# Side-chain edits in a minibinder against adenylosuccinate synthetase

The target was a bacterial adenylosuccinate synthetase.

Target sequence: MWFYAVVARYSAMIGGIDRWALMKMDVLDGFETIKVCVAYECDGERIDSVPASISKFARCKPVYEEFKGWNCSTREATSFEELPVQAQKYVRWIEELTRVPVSILSVGPNRTHTIVLDV

Starting binder sequence: ELFTPEEFKELLASEKLLETVNRHKVVFAVFWGYEITVSGDSVQVEPVPGFDPEEVRETREEVEEFAEAMLRLIEEWRERQ

This is the structural model for those sequences.
């Protein structure tokens, strides 16, 4: 359900990713509080990366940061600027956490709900 | 549920989206357990580490089907350019 920025940041670093496409952002429209996984807690310690050891990772729990939701529909937006301000801040926060720009947003199931920020 | 196959095809009908994925290495964050990476003429599906697969509605096979459909649509778009 929640975005895993700690995994996304690792994937971007290893894979040389240029852009995110954030899909079905409208799923978040009804939440008063949105969570993002920013780290793991393993054996009582916080780590800001994905452990290489499978057995260690099995002992880890996600650490969430909370973000105030927008509590309104995003489906009417046809551009980034038409999104609720809080939704715009969420997208920018994902970019900060992952260090990769978001180029594509989906706020619904139809092609009219696809917002392309840049090409 | 993230997308039905029909919904995914509608998403991929966006010419700007197709142009973006043709120019860049784009990762589709398909929330809840999978990332779809589109780069050039390849598409890869990777599970998100530490995410419980049983909490994801889509199976790996369903996500891979969507990724293959995406690649085909990109290739068809490319041929029309």
């Amino acid at each position: 359900m929640w975005f895993y920025a700690v995994v996304a940041r690792y994937s971007a670093m290893i894979g040389g990713i240029d852009r995110w496409a954030l899909m079905k952002m409208d799923v978040l429209d009804g939440f008063e509080t949105i969570k993002v996984c920013v780290a793991y807690e393993c054996d009582g310690e916080r780590i800001d990366s994905v452990p290489a050891s499978i057995s260690k990772f099995a002992r880890c729990k996600p650490v969430y940061e909370e973000f105030k939701g927008w509590n309104c529909s995003t489906r009417e937006a046809t551009s980034f600027e038409e999104l609720p301000v809080q939704a715009q801040k969420y997208v920018r926060w994902i970019e900060e956490l992952t260090r990769v720009p978001v180029s594509i947003l989906s706020v619904g199931p139809n092609r009219t709900h696809t917002i392309v920020l840049d090409v | 549920e993230l997308f039905t196959p029909e919904e995914f095809k509608e998403l991929l009908a966006s010419e700007k989206l197709l142009e973006t994925v043709n120019r860049h290495k784009v990762v589709f964050a398909v929330f809840w357990g999978y990332e779809i990476t589109v780069s050039g003429d390849s598409v890869q599906v990777e599970p998100v580490p530490g995410f419980d697969p049983e909490e994801v509605r889509e199976t790996r096979e369903e996500v891979e089907e969507f990724a293959e459909a995406m690649l085909r649509l990109i290739e068809e778009w490319r041929e029309r350019q």

All structures and effects on binding were computed rather than measured.

## K16F+P49F

After K16F+P49F, the predicted affinity was much lower than that of the starting design, which remained the current lead. Binder K16, in helix 2, had rested against target V116. Binder P49, in a loop, had touched target V7, V50 and F57, with a backbone hydrogen bond to target Y40. The mutant could not be placed reliably, leaving the cause unknown, although trading proline for phenylalanine adds bulk and removes a backbone restraint.

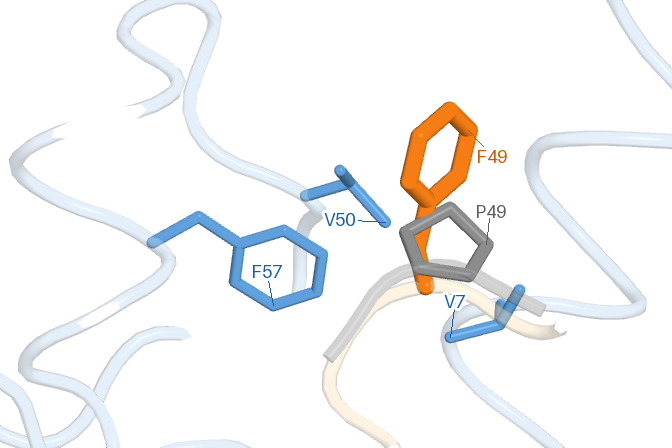
P49F is shown near target V7, V50 and F57, with the old side chain gray, the new one orange and target residues blue. The close-ups each come from a single predicted structure, whose polar contacts are dashed; the discussion ignores those that don't recur across predictions.

## R23L+K25R+F28L

R23L+K25R+F28L appeared strongly unfavorable to predicted binding, and no dependable complex emerged. Binder R23, in helix 2, had contacted target V119, while loop residue K25 had hydrogen-bonded to target G15, D18 and R19. Binder F28, in strand 1, had covered target A21 and M23, a nonpolar patch that the smaller leucine may have filled less well.

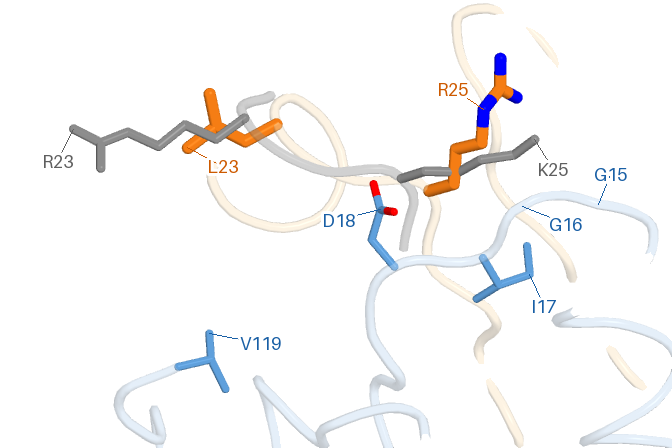
K25R and R23L are shown with target G15, G16, I17, D18 and V119.

## K16R+A29N

In silico, the affinity of K16R+A29N improved over the current lead, and both edits were carried forward. Binder R16 still lay against target V116 and added a hydrogen bond to its backbone, plausibly helped by arginine's longer reach. In the loop after strand 1, binder N29 kept alanine's contact with target F3 and backbone bond to target A21. Elsewhere, binder E1 gained a bond to target K24, and binder E35 lost one to target S11.

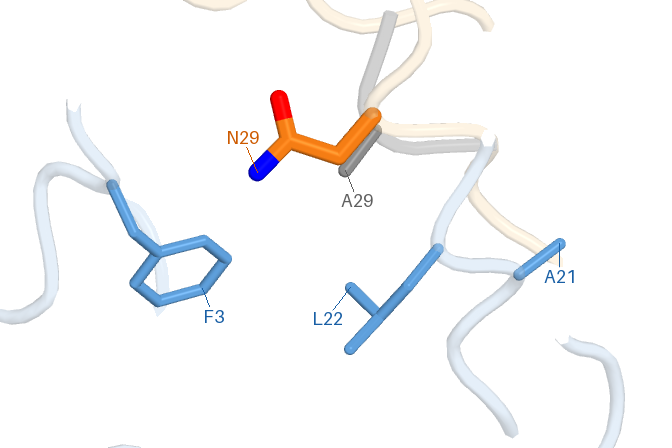
A29N is shown with target F3, A21 and L22.

## K25R+V27S

With K25R+V27S, the modelled affinity stayed about where it was, and neither edit was kept. Binder R25 retained lysine's hydrogen bonds and added contact with target G16 and I17. In strand 1, binder S27 touched target I17 and W20 and paired with target R19 and A21, as valine had. That pairing runs through the backbone, which may explain why a small polar side chain sufficed.

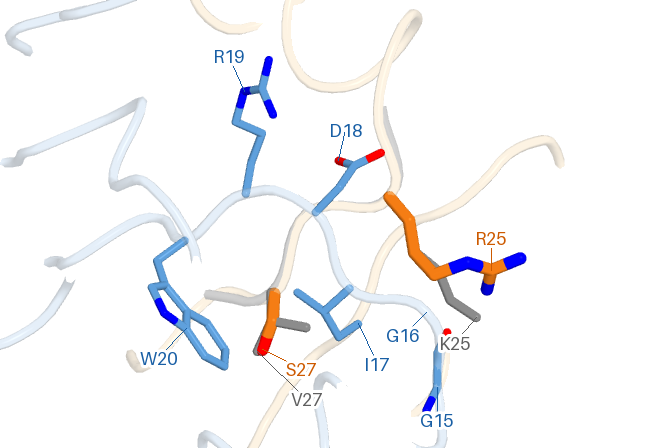
K25R and V27S are shown with target G15 through W20.

## E10D+W32A

After E10D+W32A, the predicted affinity was essentially the same, so the current lead stood. In helix 1, binder D10 kept the salt bridge to target R111 and exchanged contact with target N110 for packing and a hydrogen bond to the R111 backbone. Binder A32 lost tryptophan's loop contact with target M1. Either both changes mattered little or they offset each other.

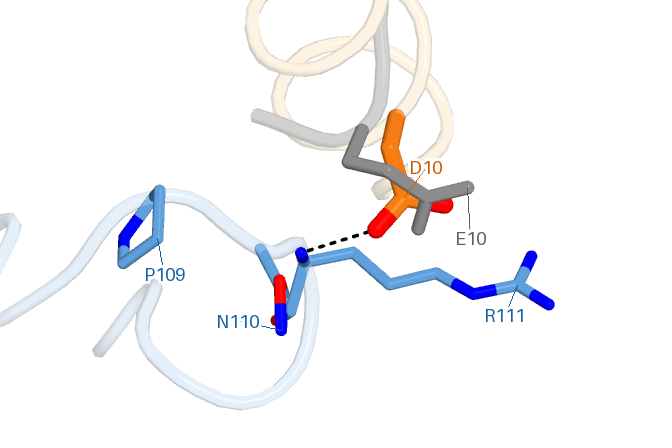
E10D is shown with target P109, N110 and R111.

## E7D+A13K+E19D

The model indicated that E7D+A13K+E19D was unfavorable to binding. In helix 1, binder D7 still touched target P109, and binder K13 still touched target R111, now pairing like charges. In helix 2, the shortened binder D19 no longer reached target V119, and binder R23 and H24 also lost that contact. Loosening around the target's C-terminus may have contributed.

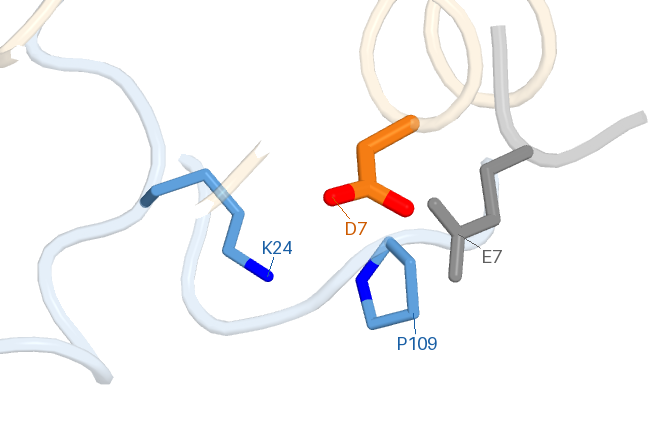
E7D is shown with target K24 and P109.

## E10R+L17M+V27M

The computed affinity of E10R+L17M+V27M declined relative to the current lead. Binder R10 hydrogen-bonded to target N110 and the R111 backbone but gave up the salt bridge. Binder M17, in helix 2, kept leucine's contacts with target I104 and T114, and binder M27 additionally reached target S11. Placing a positive charge beside target R111 was a plausible cost, though it was not isolated.

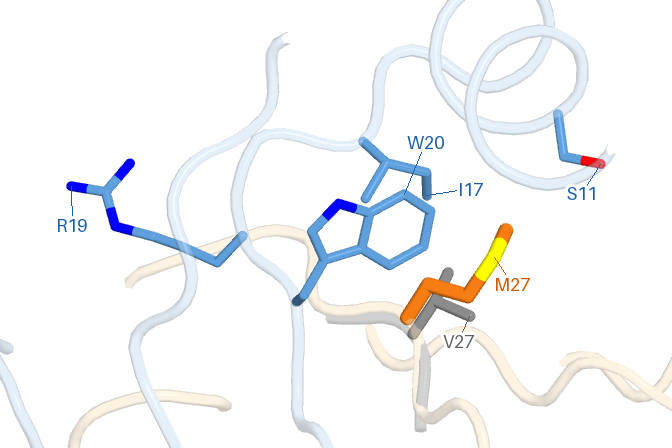
V27M is shown with target S11, I17, R19 and W20.

## E10D+H24R

With E10D+H24R, the predicted affinity held roughly steady, and the current lead was retained. Binder D10 again engaged both the charge and the backbone of target R111. In the loop after helix 2, binder R24 kept histidine's contacts with target R19 and V119, added target D18 and bonded to the V119 backbone. Repulsion from target R19 may have cancelled those gains.

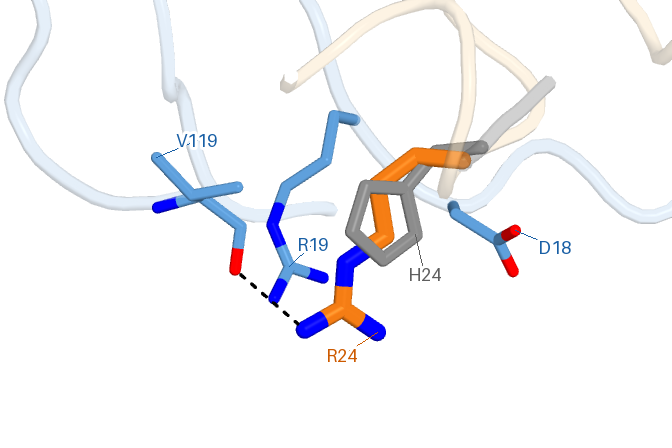
H24R is shown with target D18, R19 and V119.

## E10D+V48I+F51Y

After E10D+V48I+F51Y, the predicted affinity was higher, and this mutant became the current lead. Binder I48 extended valine's loop contact from target V7 to target Y4. Binder Y51 stayed against target Y4 and added hydrogen bonds to the backbone of target M1 and W2, which phenylalanine, lacking a hydroxyl, could not supply. Binder D10 engaged target R111 as before. Since E10D had appeared in two neutral mutants, the loop edits were the likelier source of the gain.

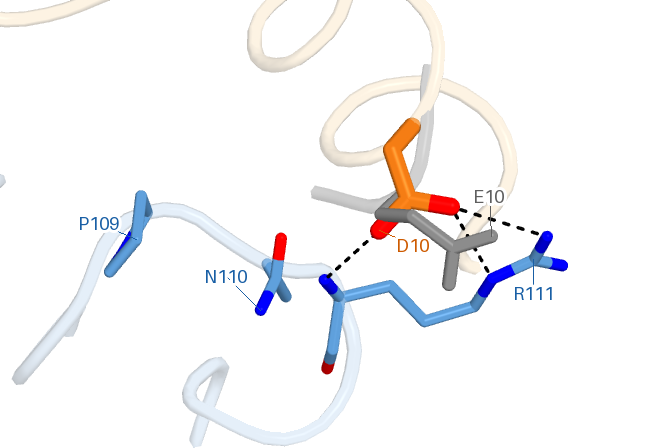
E10D is shown beside target P109, N110 and R111.

## T20I+K25R+V27S

Placed in the current lead, T20I+K25R+V27S seemed unfavorable to modelled binding. In helix 2, binder I20 broadened threonine's contact with target I104 to include S103, V116 and V119, but binder R16 lost its hydrogen bond to target V116. Binder R25 and S27 preserved the backbone pairing. As those two edits had been neutral together in an earlier background, crowding by isoleucine was a possible cause.

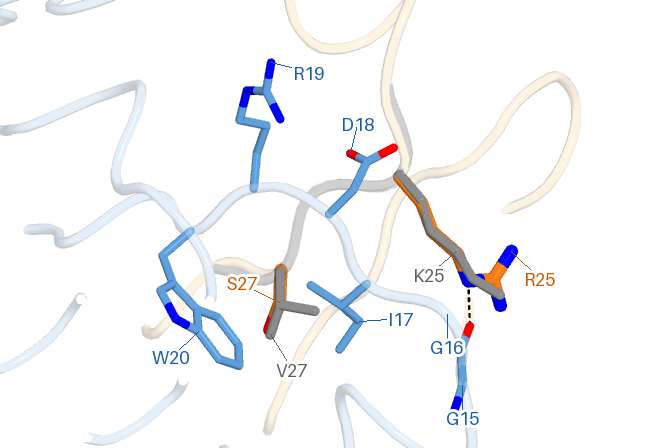
K25R and V27S are shown beside target G15 through W20.

## E19F+V27I+I48L

In silico, the affinity of E19F+V27I+I48L fell far below that of the current lead. Binder E19 had only grazed target V119, binder V27 had lain against target I17 and W20, and binder I48 against target Y4 and V7. No trustworthy bound structure was obtained, so contacts could not explain the loss.

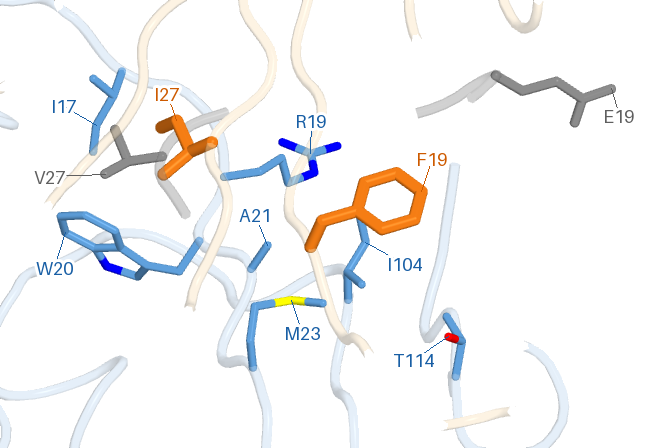
V27I and E19F are shown with the mutant laid onto the earlier design's pose, near target I17, R19, W20, A21, M23, I104 and T114.

## D10E+F28I+E35R

With D10E+F28I+E35R, the predicted affinity dropped sharply. Binder E10 kept the salt bridge to target R111 but lost the bond to its backbone, and binder R35, in strand 2, still bonded to target S11. Binder I28 touched target M23 but no longer A21, and binder R16 lost its bond to target V116. Glutamate at position 10 had been tolerated earlier, so poorer coverage at position 28 or the charge reversal at 35 was more suspect.

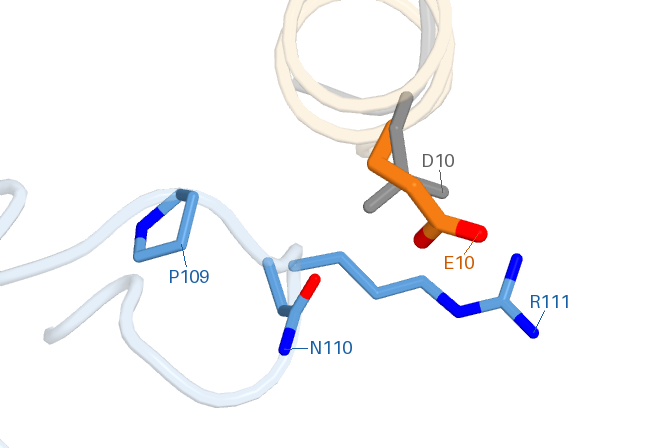
D10E is shown with target P109, N110 and R111.

## D10N+L17Q+K25H

After D10N+L17Q+K25H, the expected affinity was much lower, and the binder's placement was uncertain. The edits removed the charge of binder D10 opposite target R111, put a polar group where binder L17 had met target I104, and replaced binder K25 beside target G15 and I17 with a shorter ring. Any of these could have contributed.

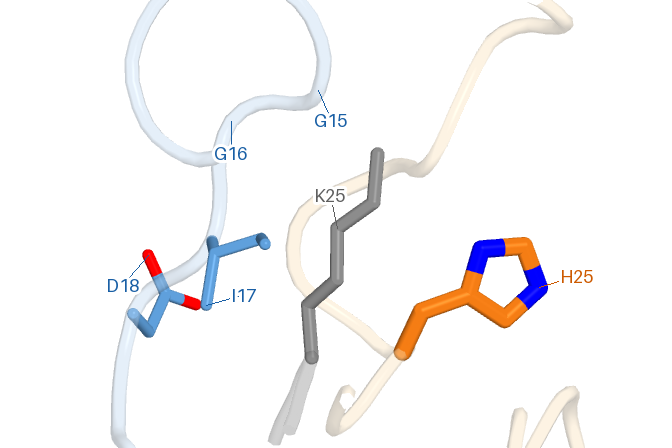
K25H is shown with target G15, G16, I17 and D18.

## L2A+W32F+Y51W

L2A+W32F+Y51W appeared inconsequential for predicted binding and was not kept. Near the binder's N-terminus, A2 only brushed target K24, as leucine had. Binder F32 held target M1 but lost target V27. Binder W51 stayed against target Y4 without tyrosine's hydrogen bonds, and new bonds from binder D52 and E55 to target Y64 may have compensated.

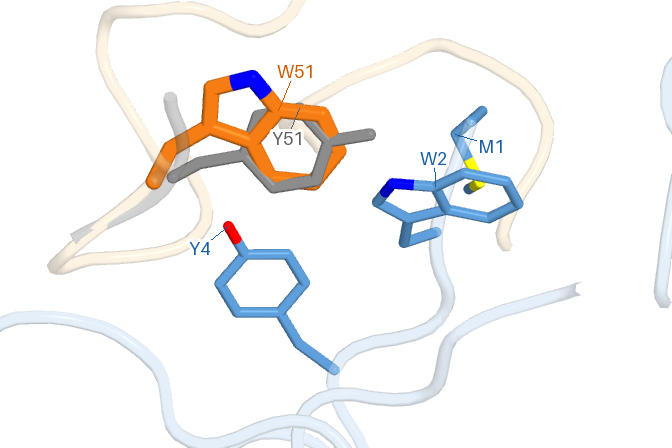
Y51W is shown with target M1, W2 and Y4.

## K25N+F28M

The computed affinity of K25N+F28M declined steeply relative to the current lead. Binder N25 bonded to the backbone of target G16 instead of G15 and lost its pairing with target R19. Binder M28 made only glancing contact with target A21 and M23, and binder R16 lost its bond to target V116. Both edits therefore seemed to loosen the hold along the target's strand.

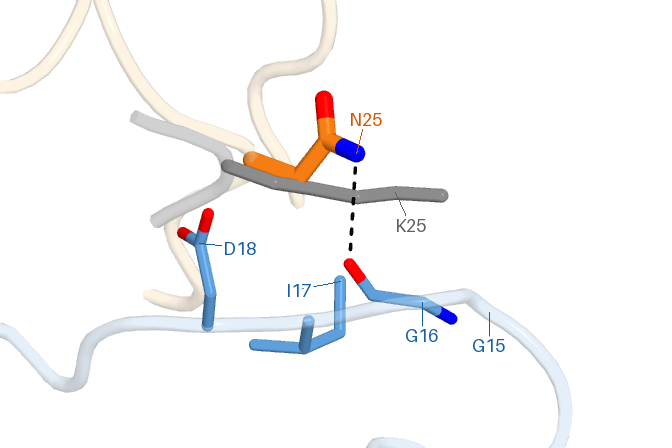
K25N is shown with target G15, G16, I17 and D18.

## A13R+V27S+E35L

With A13R+V27S+E35L, the predicted affinity rose, and all three edits entered the current lead. Binder R13, like alanine, scarcely reached target R111, and binder S27 reproduced valine's contacts. Binder L35 gave up the hydrogen bond to target S11, and binder N29 lost its backbone bond to target A21. These contacts did not account for the improvement.

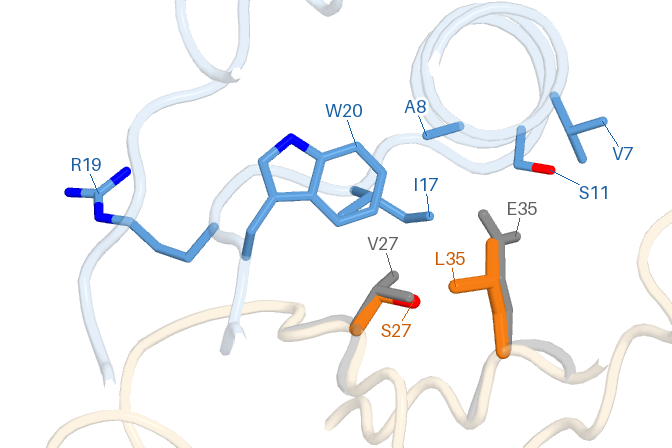
V27S and E35L are shown with target V7, A8, S11, I17, R19 and W20.

## L11M+H24Y+K25R

After L11M+H24Y+K25R, the modelled affinity was lower. In helix 1, binder M11 kept leucine's contact with target M23. Binder Y24 added hydrogen bonds to target R19 and V119, while binder R25 retained its bonds but lost packing against target G15. Farther away, binder W32 lost target V27 and binder Y51 lost its bond to target M1, changes that may have outweighed the local gains.

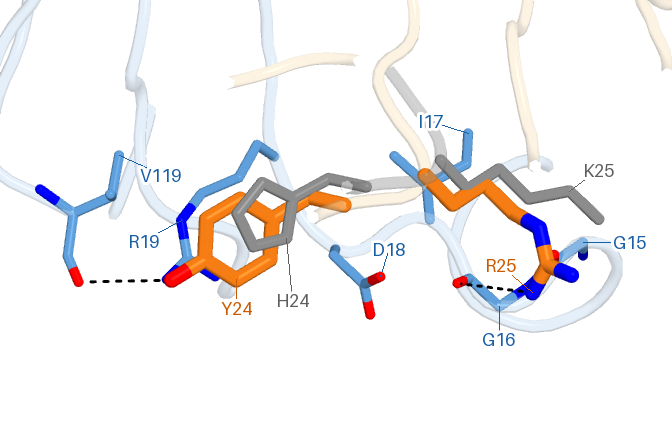
K25R and H24Y are shown with target G15 through R19 and V119.

## L17F+H24N+W32Y

The model suggested that L17F+H24N+W32Y was highly unfavorable to binding. Binder F17 still contacted target I104 and T114. Binder N24 bonded to target R19 but lost target D18 and V119, and binder Y32 shifted from target M1 and V27 to K24. Because other replacements of binder W32 had been tolerated, the smaller residue at 24 or a poorer fit at 17 seemed more likely responsible.

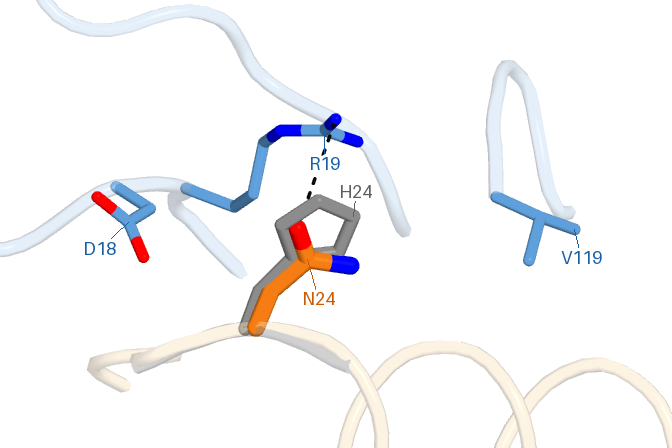
H24N is shown with target D18, R19 and V119.

## R13D+R16H+L35V

In silico, the affinity of R13D+R16H+L35V fell well below that of the current lead. Binder D13 gained a salt bridge to target R111, but binder H16, though still touching target V116, lost the hydrogen bond to its backbone. Binder V35 made no persistent contact, and binder N29 lost a bond to the backbone of target M23. The new charge pair apparently could not make up for these losses.

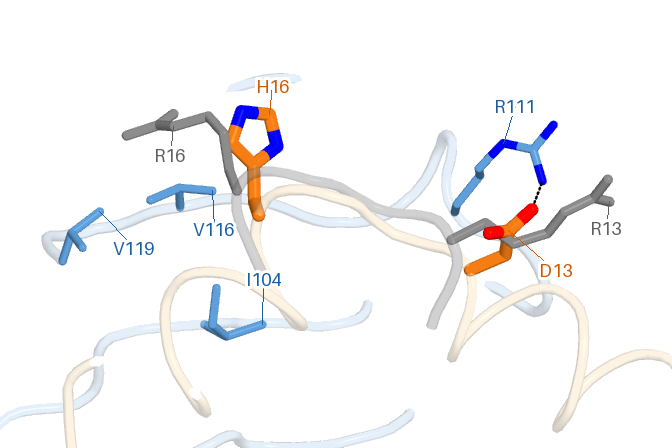
R16H and R13D are shown with target I104, R111, V116 and V119.

## The final design and the target's preferences

The best design overall carried E10D+A13R+K16R+V27S+A29N+E35L+V48I+F51Y. Its interface was modelled with confidence, and its predicted binding was far better than that of the starting design.

Final binder sequence: ELFTPEEFKDLLRSERLLETVNRHKVSFNVFWGYLITVSGDSVQVEPIPGYDPEEVRETREEVEEFAEAMLRLIEEWRERQ

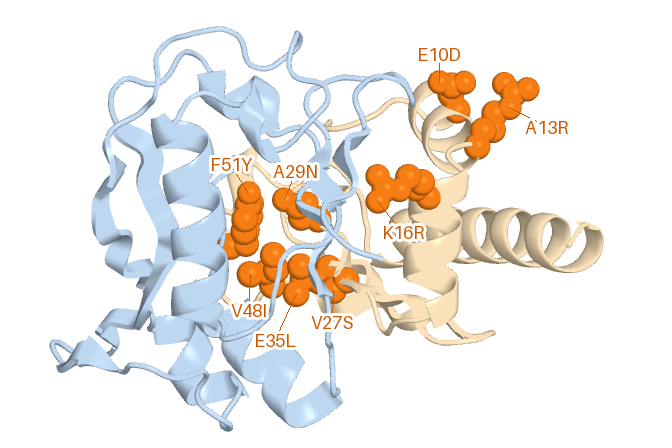
The final complex is shown with the target pale blue, the binder pale orange and side chains that differ from the start as orange spheres.

Because edits were always combined, the preferences at single positions remained inferences. The predictions favored backbone pairing of binder positions 25 and 27 with target D18, R19 and A21. Lysine suited 25, with arginine tolerated in one mutant, and serine or valine sufficed at 27. They also favored binder F28 over target A21 and M23 and binder L17 against target I104, since every mutant altering either residue fared worse.

Around this core, the predictions favored an acid at binder position 10 facing target R111, arginine at 16 reaching the target V116 backbone, and histidine or arginine at 24. In the binder loop near target Y4 and V7, they favored I48, P49 and an aromatic residue at 51, with tyrosine able to bond to the target's N-terminal backbone. Binder position 32 was comparatively permissive.

The predictions argued against aliphatic replacements for binder F28, removing the acid at 10, rings at 16, shorter side chains at 24 or 25, and bulk at 20 or 27. Added contacts were no guarantee of a predicted gain, particularly when existing hydrogen bonds to the target's backbone were lost.